Mutating a minibinder against Paraglomus 9364_t:CDS:1

The target is 9364_t:CDS:1, a protein from Paraglomus, and the sequence used here may be just one domain of it.

Target sequence: MSVGSVCPLIDDLLFIKGTPTVLGEVPQAGEKRIYVVEFWASWCWPCRESIPHLSELGEKYKNRGVTVVGVTREKDYDKVKQFVAEMGDKMSYNVAIDVNLAAREALYVPSNAPGIPKAFVLVNNVVFWHGHPVDDDIEAEIIKAIETN

The binder has 69 residues, with an opening loop followed by two helices.

Starting binder: QEPLYYNYEAPPNGENDFGWFLDYFLYKLERFRRRARERGSLTEEERRELEELQREYERVLRRYLEKLR

Here is the predicted structure of the unmutated complex.
Amino acid sequence: MSVGSVCPLIDDLLFIKGTPTVLGEVPQAGEKRIYVVEFWASWCWPCRESIPHLSELGEKYKNRGVTVVGVTREKDYDKVKQFVAEMGDKMSYNVAIDVNLAAREALYVPSNAPGIPKAFVLVNNVVFWHGHPVDDDIEAEIIKAIETN
Amino acid sequence: QEPLYYNYEAPPNGENDFGWFLDYFLYKLERFRRRARERGSLTEEERRELEELQREYERVLRRYLEKLR
Repeated sequence: MSVGSVCPLIDDLLFIKGTPTVLGEVPQAGEKRIYVVEFWASWCWPCRESIPHLSELGEKYKNRGVTVVGVTREKDYDKVKQFVAEMGDKMSYNVAIDVNLAAREALYVPSNAPGIPKAFVLVNNVVFWHGHPVDDDIEAEIIKAIETN
Repeated sequence: QEPLYYNYEAPPNGENDFGWFLDYFLYKLERFRRRARERGSLTEEERRELEELQREYERVLRRYLEKLR
């Protein structure tokens, strides 16, 4: 999957925190929405660094059309809910379980991700950038996405 | 230093939990050493982050040692 690829509709995420969000919608004329999508897991130690970082960015850019969505494939829903509850305000964005693996198939697999944490910046339904949410400069990419017409 | 990634497709089954934490701990230490080398010192915020990492290491090590009893 390369930058410029179309993200297909993903409307079956099970949200356990925040506002249910649909990804991959075809935009209406003039519509511009920016999504930051992170693939994570409760057992992922480096994700514990990326999660509060993305929470800060979500708060910083929420009034600039930016929505942050964290997605995990874990099957132990109680463990996932407990982790999210324990993180509290450090994980302040929308969090979902990829119950049918649609986000995995649409974004994670085609990107040839080496692992997690893995993040995407989407402009509407188009992949603008993907990479590591901490070691790469995701904030610069969010700003570029905001400023691109 | 290359980013640290964990395998999304194969979550740990308990056998290598401490080893995974050690990889994370060493990865973060190397990042602090690199920053200090490049800038001559760590910032006050970075020093606090390093102290938090040390405390986290102590907590995780304690839990691991309790499992060995």

The site centres on the target's W43, C44, W45 and P46, and on its loop from P114 to P117. Nearby lie the aromatic F39 and Y108 and charged residues including E49, R73, R104 and D135. All structures here are modelled, and every effect on binding comes from a calculation rather than an experiment.

Each mutant is made from the current lead, the best design so far, and compared with it. Mutations always refer to binder residues.

1. What does Y8->M + E56->D do to the starting design? Prediction: computed binding is essentially unchanged, and neither mutation is kept. The binder's loop residue Y8 lies against the target's F39, R73, Y108 and I116 and hydrogen-bonds to the R73 backbone. Methionine loses that bond but keeps these neighbours and reaches the target's R104. On the second helix, the shorter D56 only grazes the target's W45, against which E56 rests. A flexible nonpolar side chain seems able to stand in for the ring at position 8.

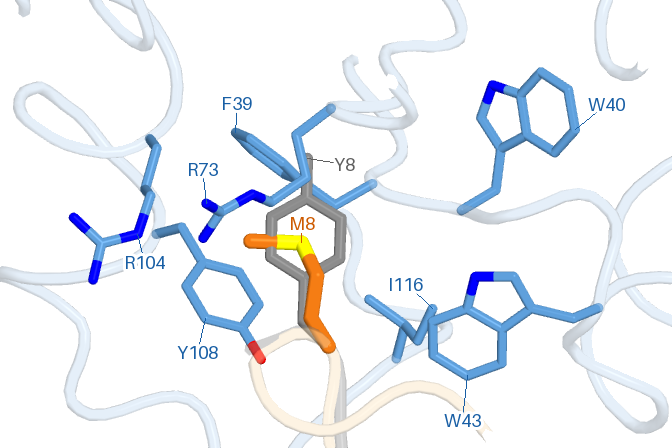
Y8->M beside the target's F39, R73, R104, Y108 and I116, with the old side chain gray, the new one orange and target residues blue. Each close-up shows one of several predicted models, with close polar atoms joined by dashes; the text counts only contacts that most of the models share.

2. How does Y6->K + K28->A fare? Prediction: computed binding goes down sharply, and the mutant cannot be placed reliably. In the lead, the binder's Y6 covers the target's W43, C44, W45 and P46 while forming a backbone hydrogen bond with its I116. K28, on the first helix, rests against the target's E49. Lysine puts a charge on a largely nonpolar patch, and alanine removes a positive charge beside an acid. Either could account for the loss.

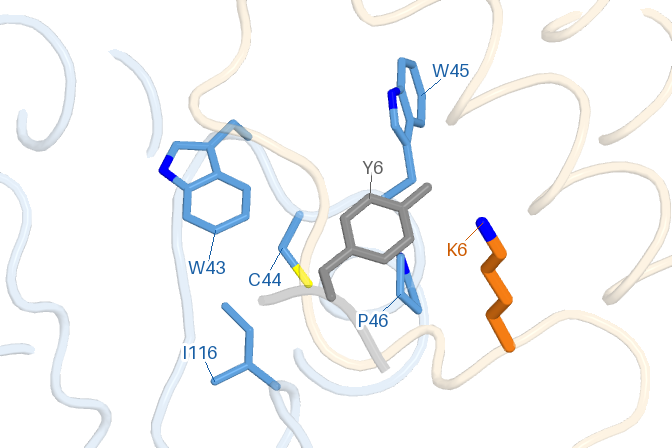
Y6->K overlaid on the earlier pose, with the target's W43, C44, W45, P46 and I116.

3. What follows from Y8->F + E9->Q? Prediction: binding is greatly reduced in the model, which finds no dependable arrangement for the pair of proteins. Phenylalanine lacks the hydroxyl that lets Y8 bond to the target's R73 backbone. Glutamine lacks the charge behind the salt bridges from the binder's E9 to the target's R73 and R104. Since the methionine mutant manages without the hydroxyl, the lost charge is the likelier cause, though it is not tested alone.

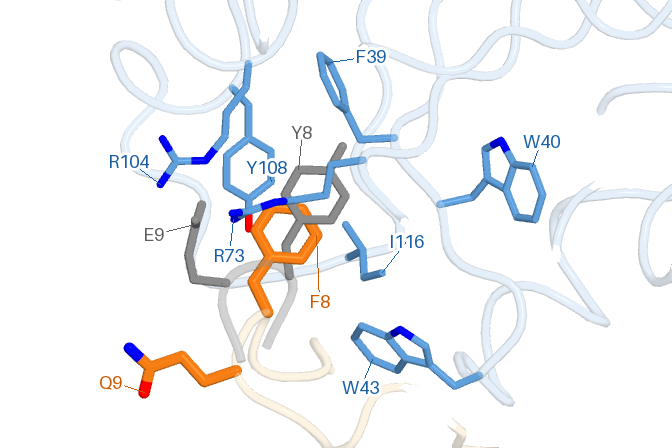
Y8->F + E9->Q among the target's F39, R73, R104, Y108 and I116.

4. What is the effect of L4->F + W20->Y? Prediction: computed binding goes up, and this mutant becomes the current lead. In the binder's loop, F4 takes over leucine's contact with the target's P46. On the first helix, Y20 replaces tryptophan against the target's W43. The binder's K28 also goes from simply touching the target's E49 to forming a salt bridge with it. Aromatic rings often sit well on proline, which may favor F4, but the gain cannot be assigned to either mutation.

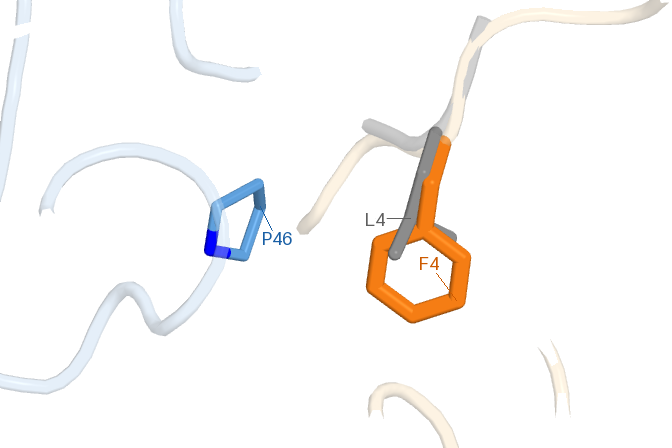
L4->F next to the target's P46.

5. Where does E9->K + R31->K leave the new lead? Prediction: modelled binding falls steeply, leaving the binder's position uncertain. E9->K puts a positive charge where an acid pairs with the target's R73 and R104, so repulsion is plausible. R31->K, on the first helix, keeps the charge that pairs with the target's D135, though with shorter reach. The charge reversal is the stronger suspect.

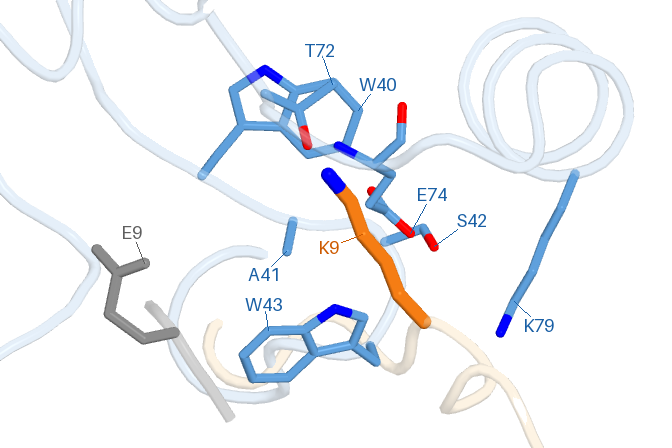
E9->K overlaid on the earlier pose, with target residues including W40, W43, E74 and K79.

6. What happens with Y8->R + F21->Y? Prediction: binding is much reduced in the calculation. The binder's R8 gives up tyrosine's contacts with the target's F39, R73, Y108 and I116 and merely brushes W43. On the first helix, Y21 still meets the target's W45 as phenylalanine does, but the binder's E56 loses touch with it. New contacts, from the binder's F4 to the target's H132 and D135 and from its Y5 to P117, do not compensate. Arginine is probably unwelcome in a nonpolar pocket edged by the target's own arginines.

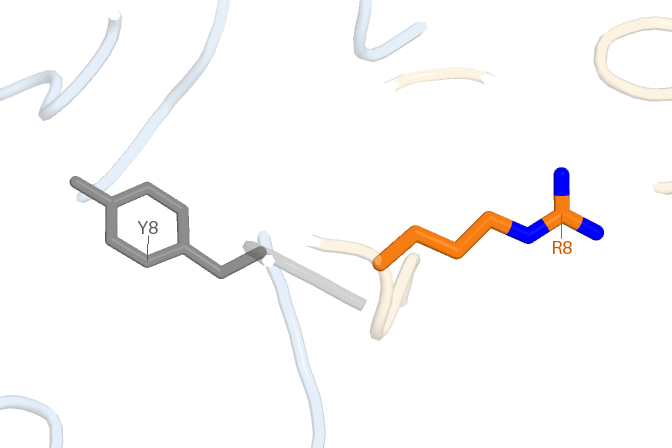
Y8->R with the old binder overlaid on the new pose and no target residue close enough to draw.

7. What does P11->E do? Prediction: computed binding is improved, and E11 is carried forward. Like proline, this loop glutamate lies against the target's W43, and it adds a salt bridge to the target's K79. It also comes near the target's E74, a like charge. The mutation earns the credit on its own, and the new charge pair may outweigh that repulsion.

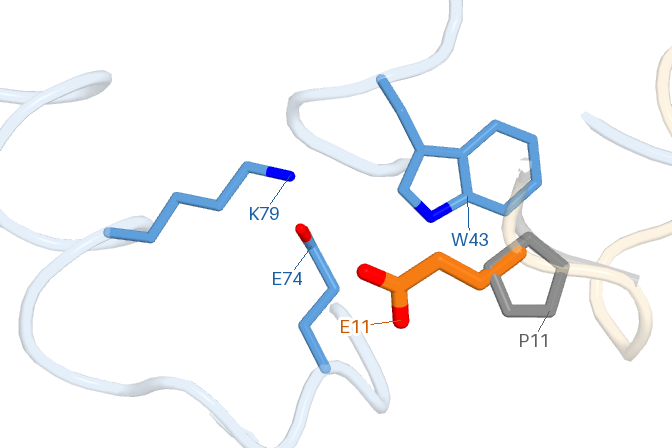
P11->E with the target's W43, E74 and K79.

8. How does Y6->L + Y20->F compare with the current lead? Prediction: computed binding goes down a long way. The binder's L6 retains the backbone bond to the target's I116 and touches W43, C44 and P46, but no longer reaches W45. F20 stays against the target's W43. The binder's E11 loses its contacts, including the bridge to the target's K79, while its A10 picks up W43 and its Y8 picks up R104. Leucine may cover the patch too poorly, although the missing hydroxyl at position 20 could also matter.

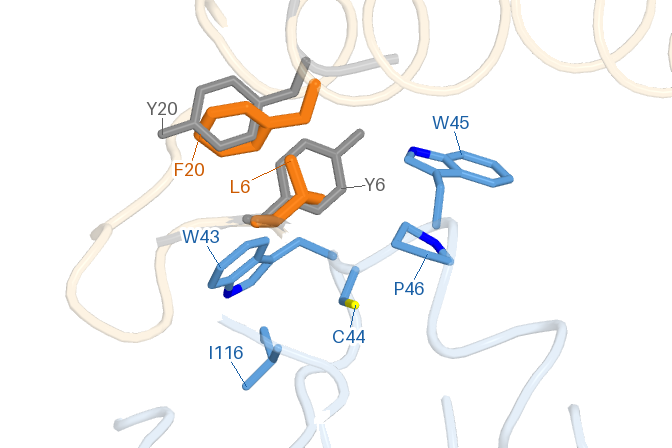
Y6->L + Y20->F with the target's W43, C44, W45, P46 and I116.

9. What comes of Y24->D + E56->F? Prediction: the result is a large drop in computed binding, with no trustworthy model of the complex. On the first helix, Y24 lies over the target's W45 and P46 and hydrogen-bonds to its E49. Aspartate removes the ring and brings a negative charge toward that acid. Phenylalanine at position 56 adds bulk beside the target's W45. Losing Y24 is the more obvious explanation, but crowding cannot be excluded.

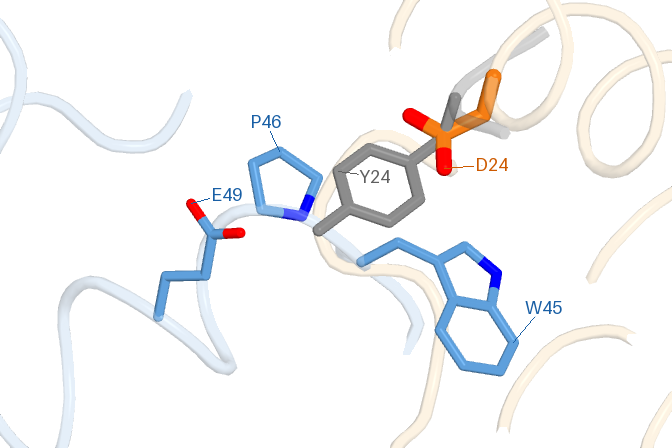
Y24->D overlaid on the earlier pose, with the target's W45, P46 and E49.

10. What is the result of E11->V + P12->A? Prediction: computed binding is strongly reduced, and how the binder sits becomes unclear. Both original loop residues touch the target's W43. Valine cannot form the salt bridge to the target's K79, and alanine lacks the ring with which proline stiffens the backbone. Together they may unsettle this part of the loop.

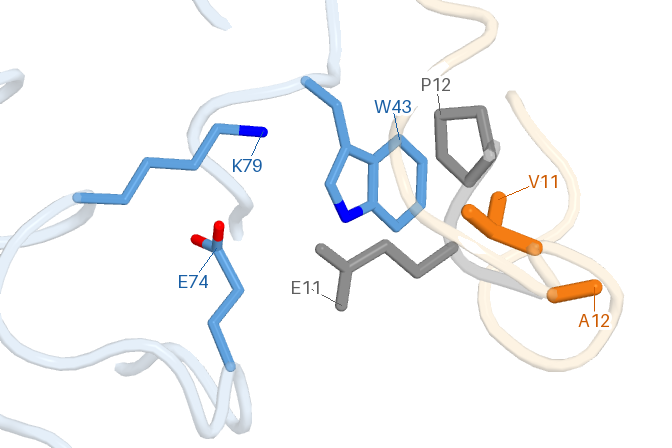
E11->V + P12->A near the target's W43, E74 and K79.

11. What does R63->K change? Prediction: computed binding stays about level, so the lead keeps R63. This arginine on the second helix only skims the target's W45, and lysine makes no lasting contact. A swap that preserves charge at the edge of the interface apparently matters little.

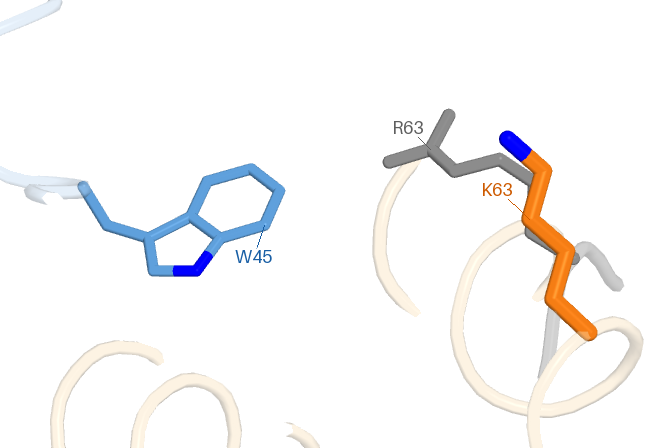
R63->K near the target's W45.

12. What about E11->Y? Prediction: modelled binding goes down markedly. Tyrosine might seem a natural partner for the target's W43, yet it forms no persistent contact at all. Glutamate's contact with W43 and its bridge to the target's K79 both disappear. Since the smaller proline and glutamate both reach W43, the bulky ring may simply not fit this stretch of loop.

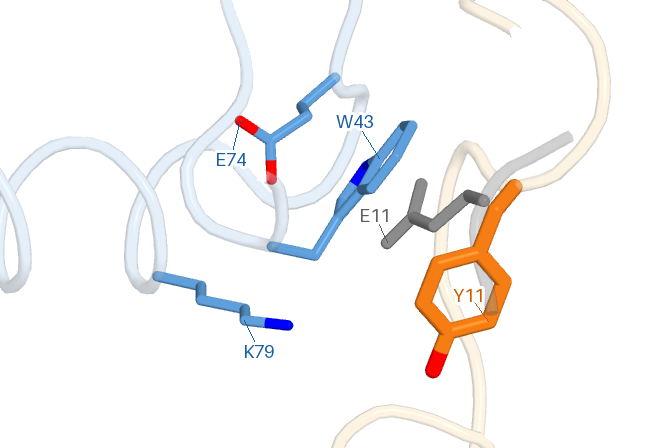
E11->Y with the target's W43, E74 and K79.

13. How does Y6->P + E9->K turn out? Prediction: binding is heavily reduced in the calculation, and the placement is unreliable. Proline removes the aromatic cover over the target's W43 to P46. It also lacks a backbone NH, which could disrupt the pairing with the target's I116. Lysine again replaces the acid that bridges the target's R73 and R104. Either mutation might be enough.

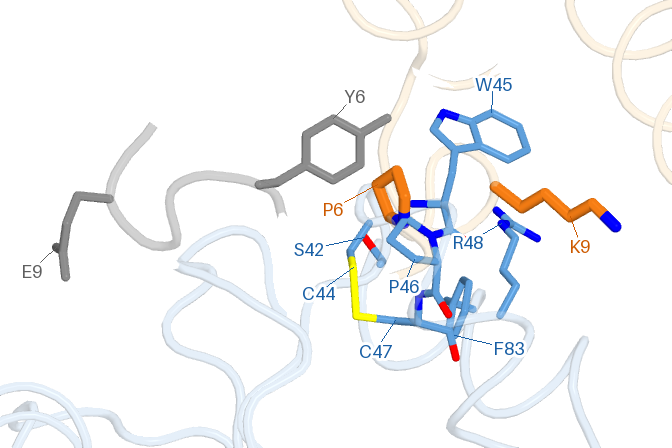
Y6->P + E9->K overlaid on the earlier pose, with target residues including C44, W45, P46 and F83.

14. What is the effect of Y8->W + G14->D? Prediction: computed binding goes up, and both mutations join the current lead. The binder's W8 keeps tyrosine's neighbours on the target, F39, R73, Y108 and I116, and adds T72 and R104. Its hydrogen bond goes to the backbone of the target's W40 instead of R73. The binder's E9 now leans on the target's R73 rather than R104, while still bridging both. Loop position 14 has no lasting target contact before or after. Fuller filling of the pocket is the likely benefit, though D14 may contribute indirectly.

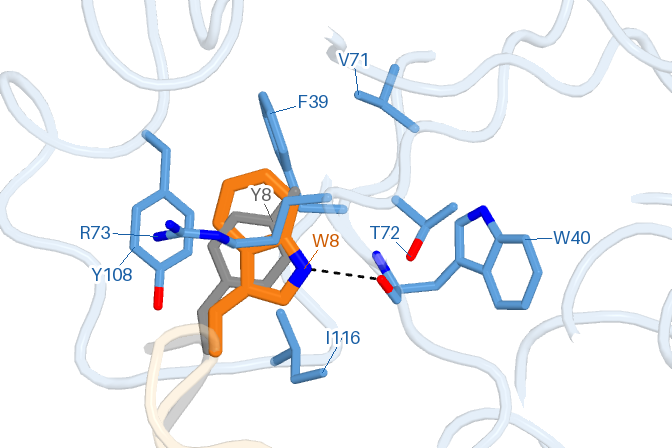
Y8->W among the target's F39, W40, T72, R73, Y108 and I116.

15. What follows from N13->E + R63->E? Prediction: computed binding drops substantially. Neither position, one in the loop and one on the second helix, holds a contact with the target before or after. The binder becomes more negative, but the contacts do not explain the loss.

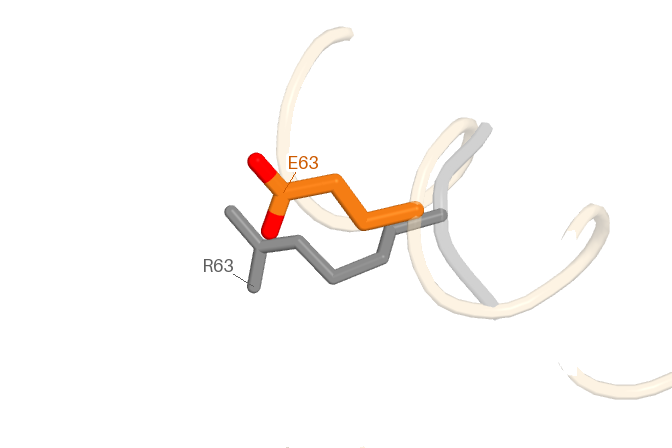
R63->E, with no target residue close enough to draw.

16. What does N13->E do alone? Prediction: computed binding is again far lower. This mutation is thus sufficient for a large loss, and the effect of R63->E remains unknown. Position 13 still has no stable target contact, and the binder's E9 merely shifts from leaning on the target's R73 to R104. Asparagine may help shape the loop, but the contacts leave the cause open.

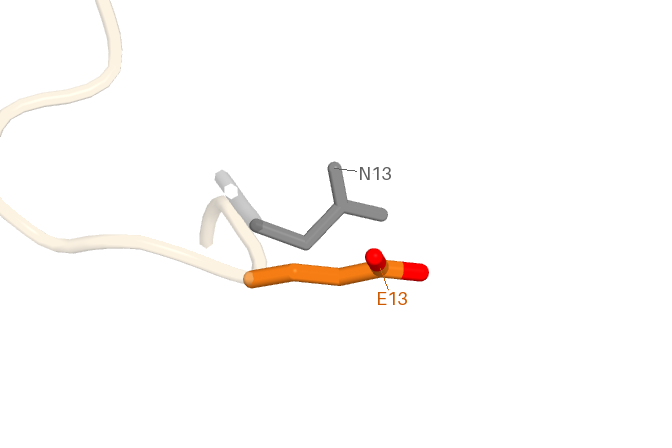
N13->E, with no target residue within drawing range.

17. How does Y5->D + E11->V fare? Prediction: modelled binding is greatly reduced, and no convincing complex emerges. The binder's Y5 lies across the target's P114, G115, I116 and H132, a surface that a short, charged aspartate would cover poorly. Valine replaces a glutamate that in this lead touches the target's W43 and sits near E74. Both mutations could contribute.

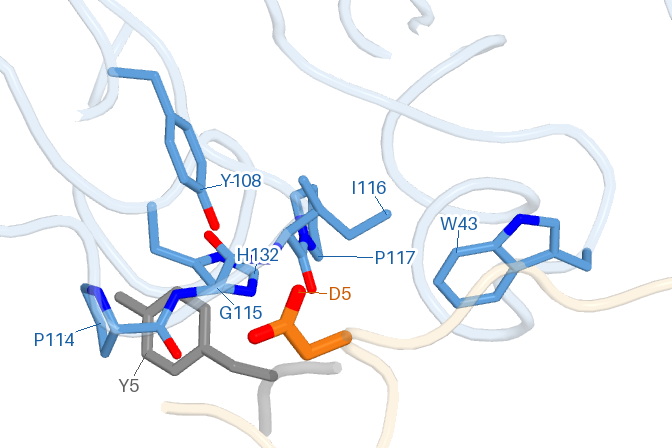
Y5->D overlaid on the earlier pose, with target residues including P114, G115, I116 and H132.

The best design overall is mutant 14, which carries L4->F + Y8->W + P11->E + G14->D + W20->Y. Its predicted binding is greatly improved over the start, and its interface is modelled with confidence.

Final binder: QEPFYYNWEAEPNDENDFGYFLDYFLYKLERFRRRARERGSLTEEERRELEELQREYERVLRRYLEKLR

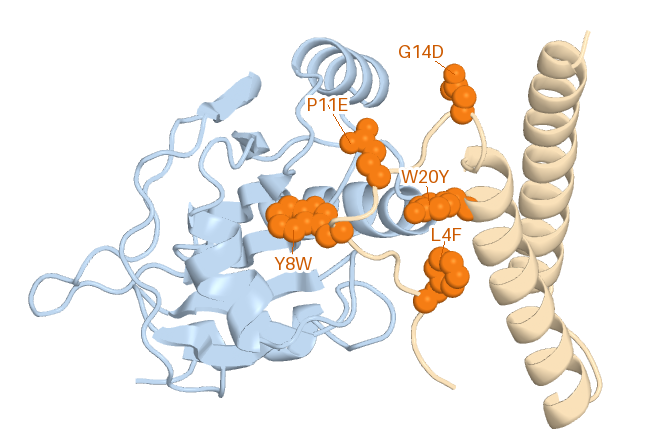
The final complex, with the target pale blue, the binder pale orange and side chains that differ from the start as orange spheres.

The predictions favor a binder whose opening loop lays aromatic side chains along this target. F4 meets the target's P46, Y5 covers P114 to I116 and H132, and Y6 spans W43 to P46 while bonding to the I116 backbone. Position 8 favors a large, mostly nonpolar side chain against the target's F39, Y108 and I116, with tryptophan in the best design. From the first helix, the rings of Y20, F21 and Y24 cover the target's W43, W45 and P46.

Around this core, the models favor an acid at position 9 for the target's R73 and R104, and the lead pairs its K28 and R31 with the target's E49 and D135. Glutamate is favored at position 11, although its bridge to the target's K79 is absent from the final model and may not be the whole reason.

The clearest mutations to avoid are E11->Y and N13->E, each of which sharply lowers predicted binding by itself. Evidence from paired mutations also argues against charged residues at positions 5, 6, 8 and 24, against giving up the ring at position 6, and against neutralizing or reversing the charge at position 9.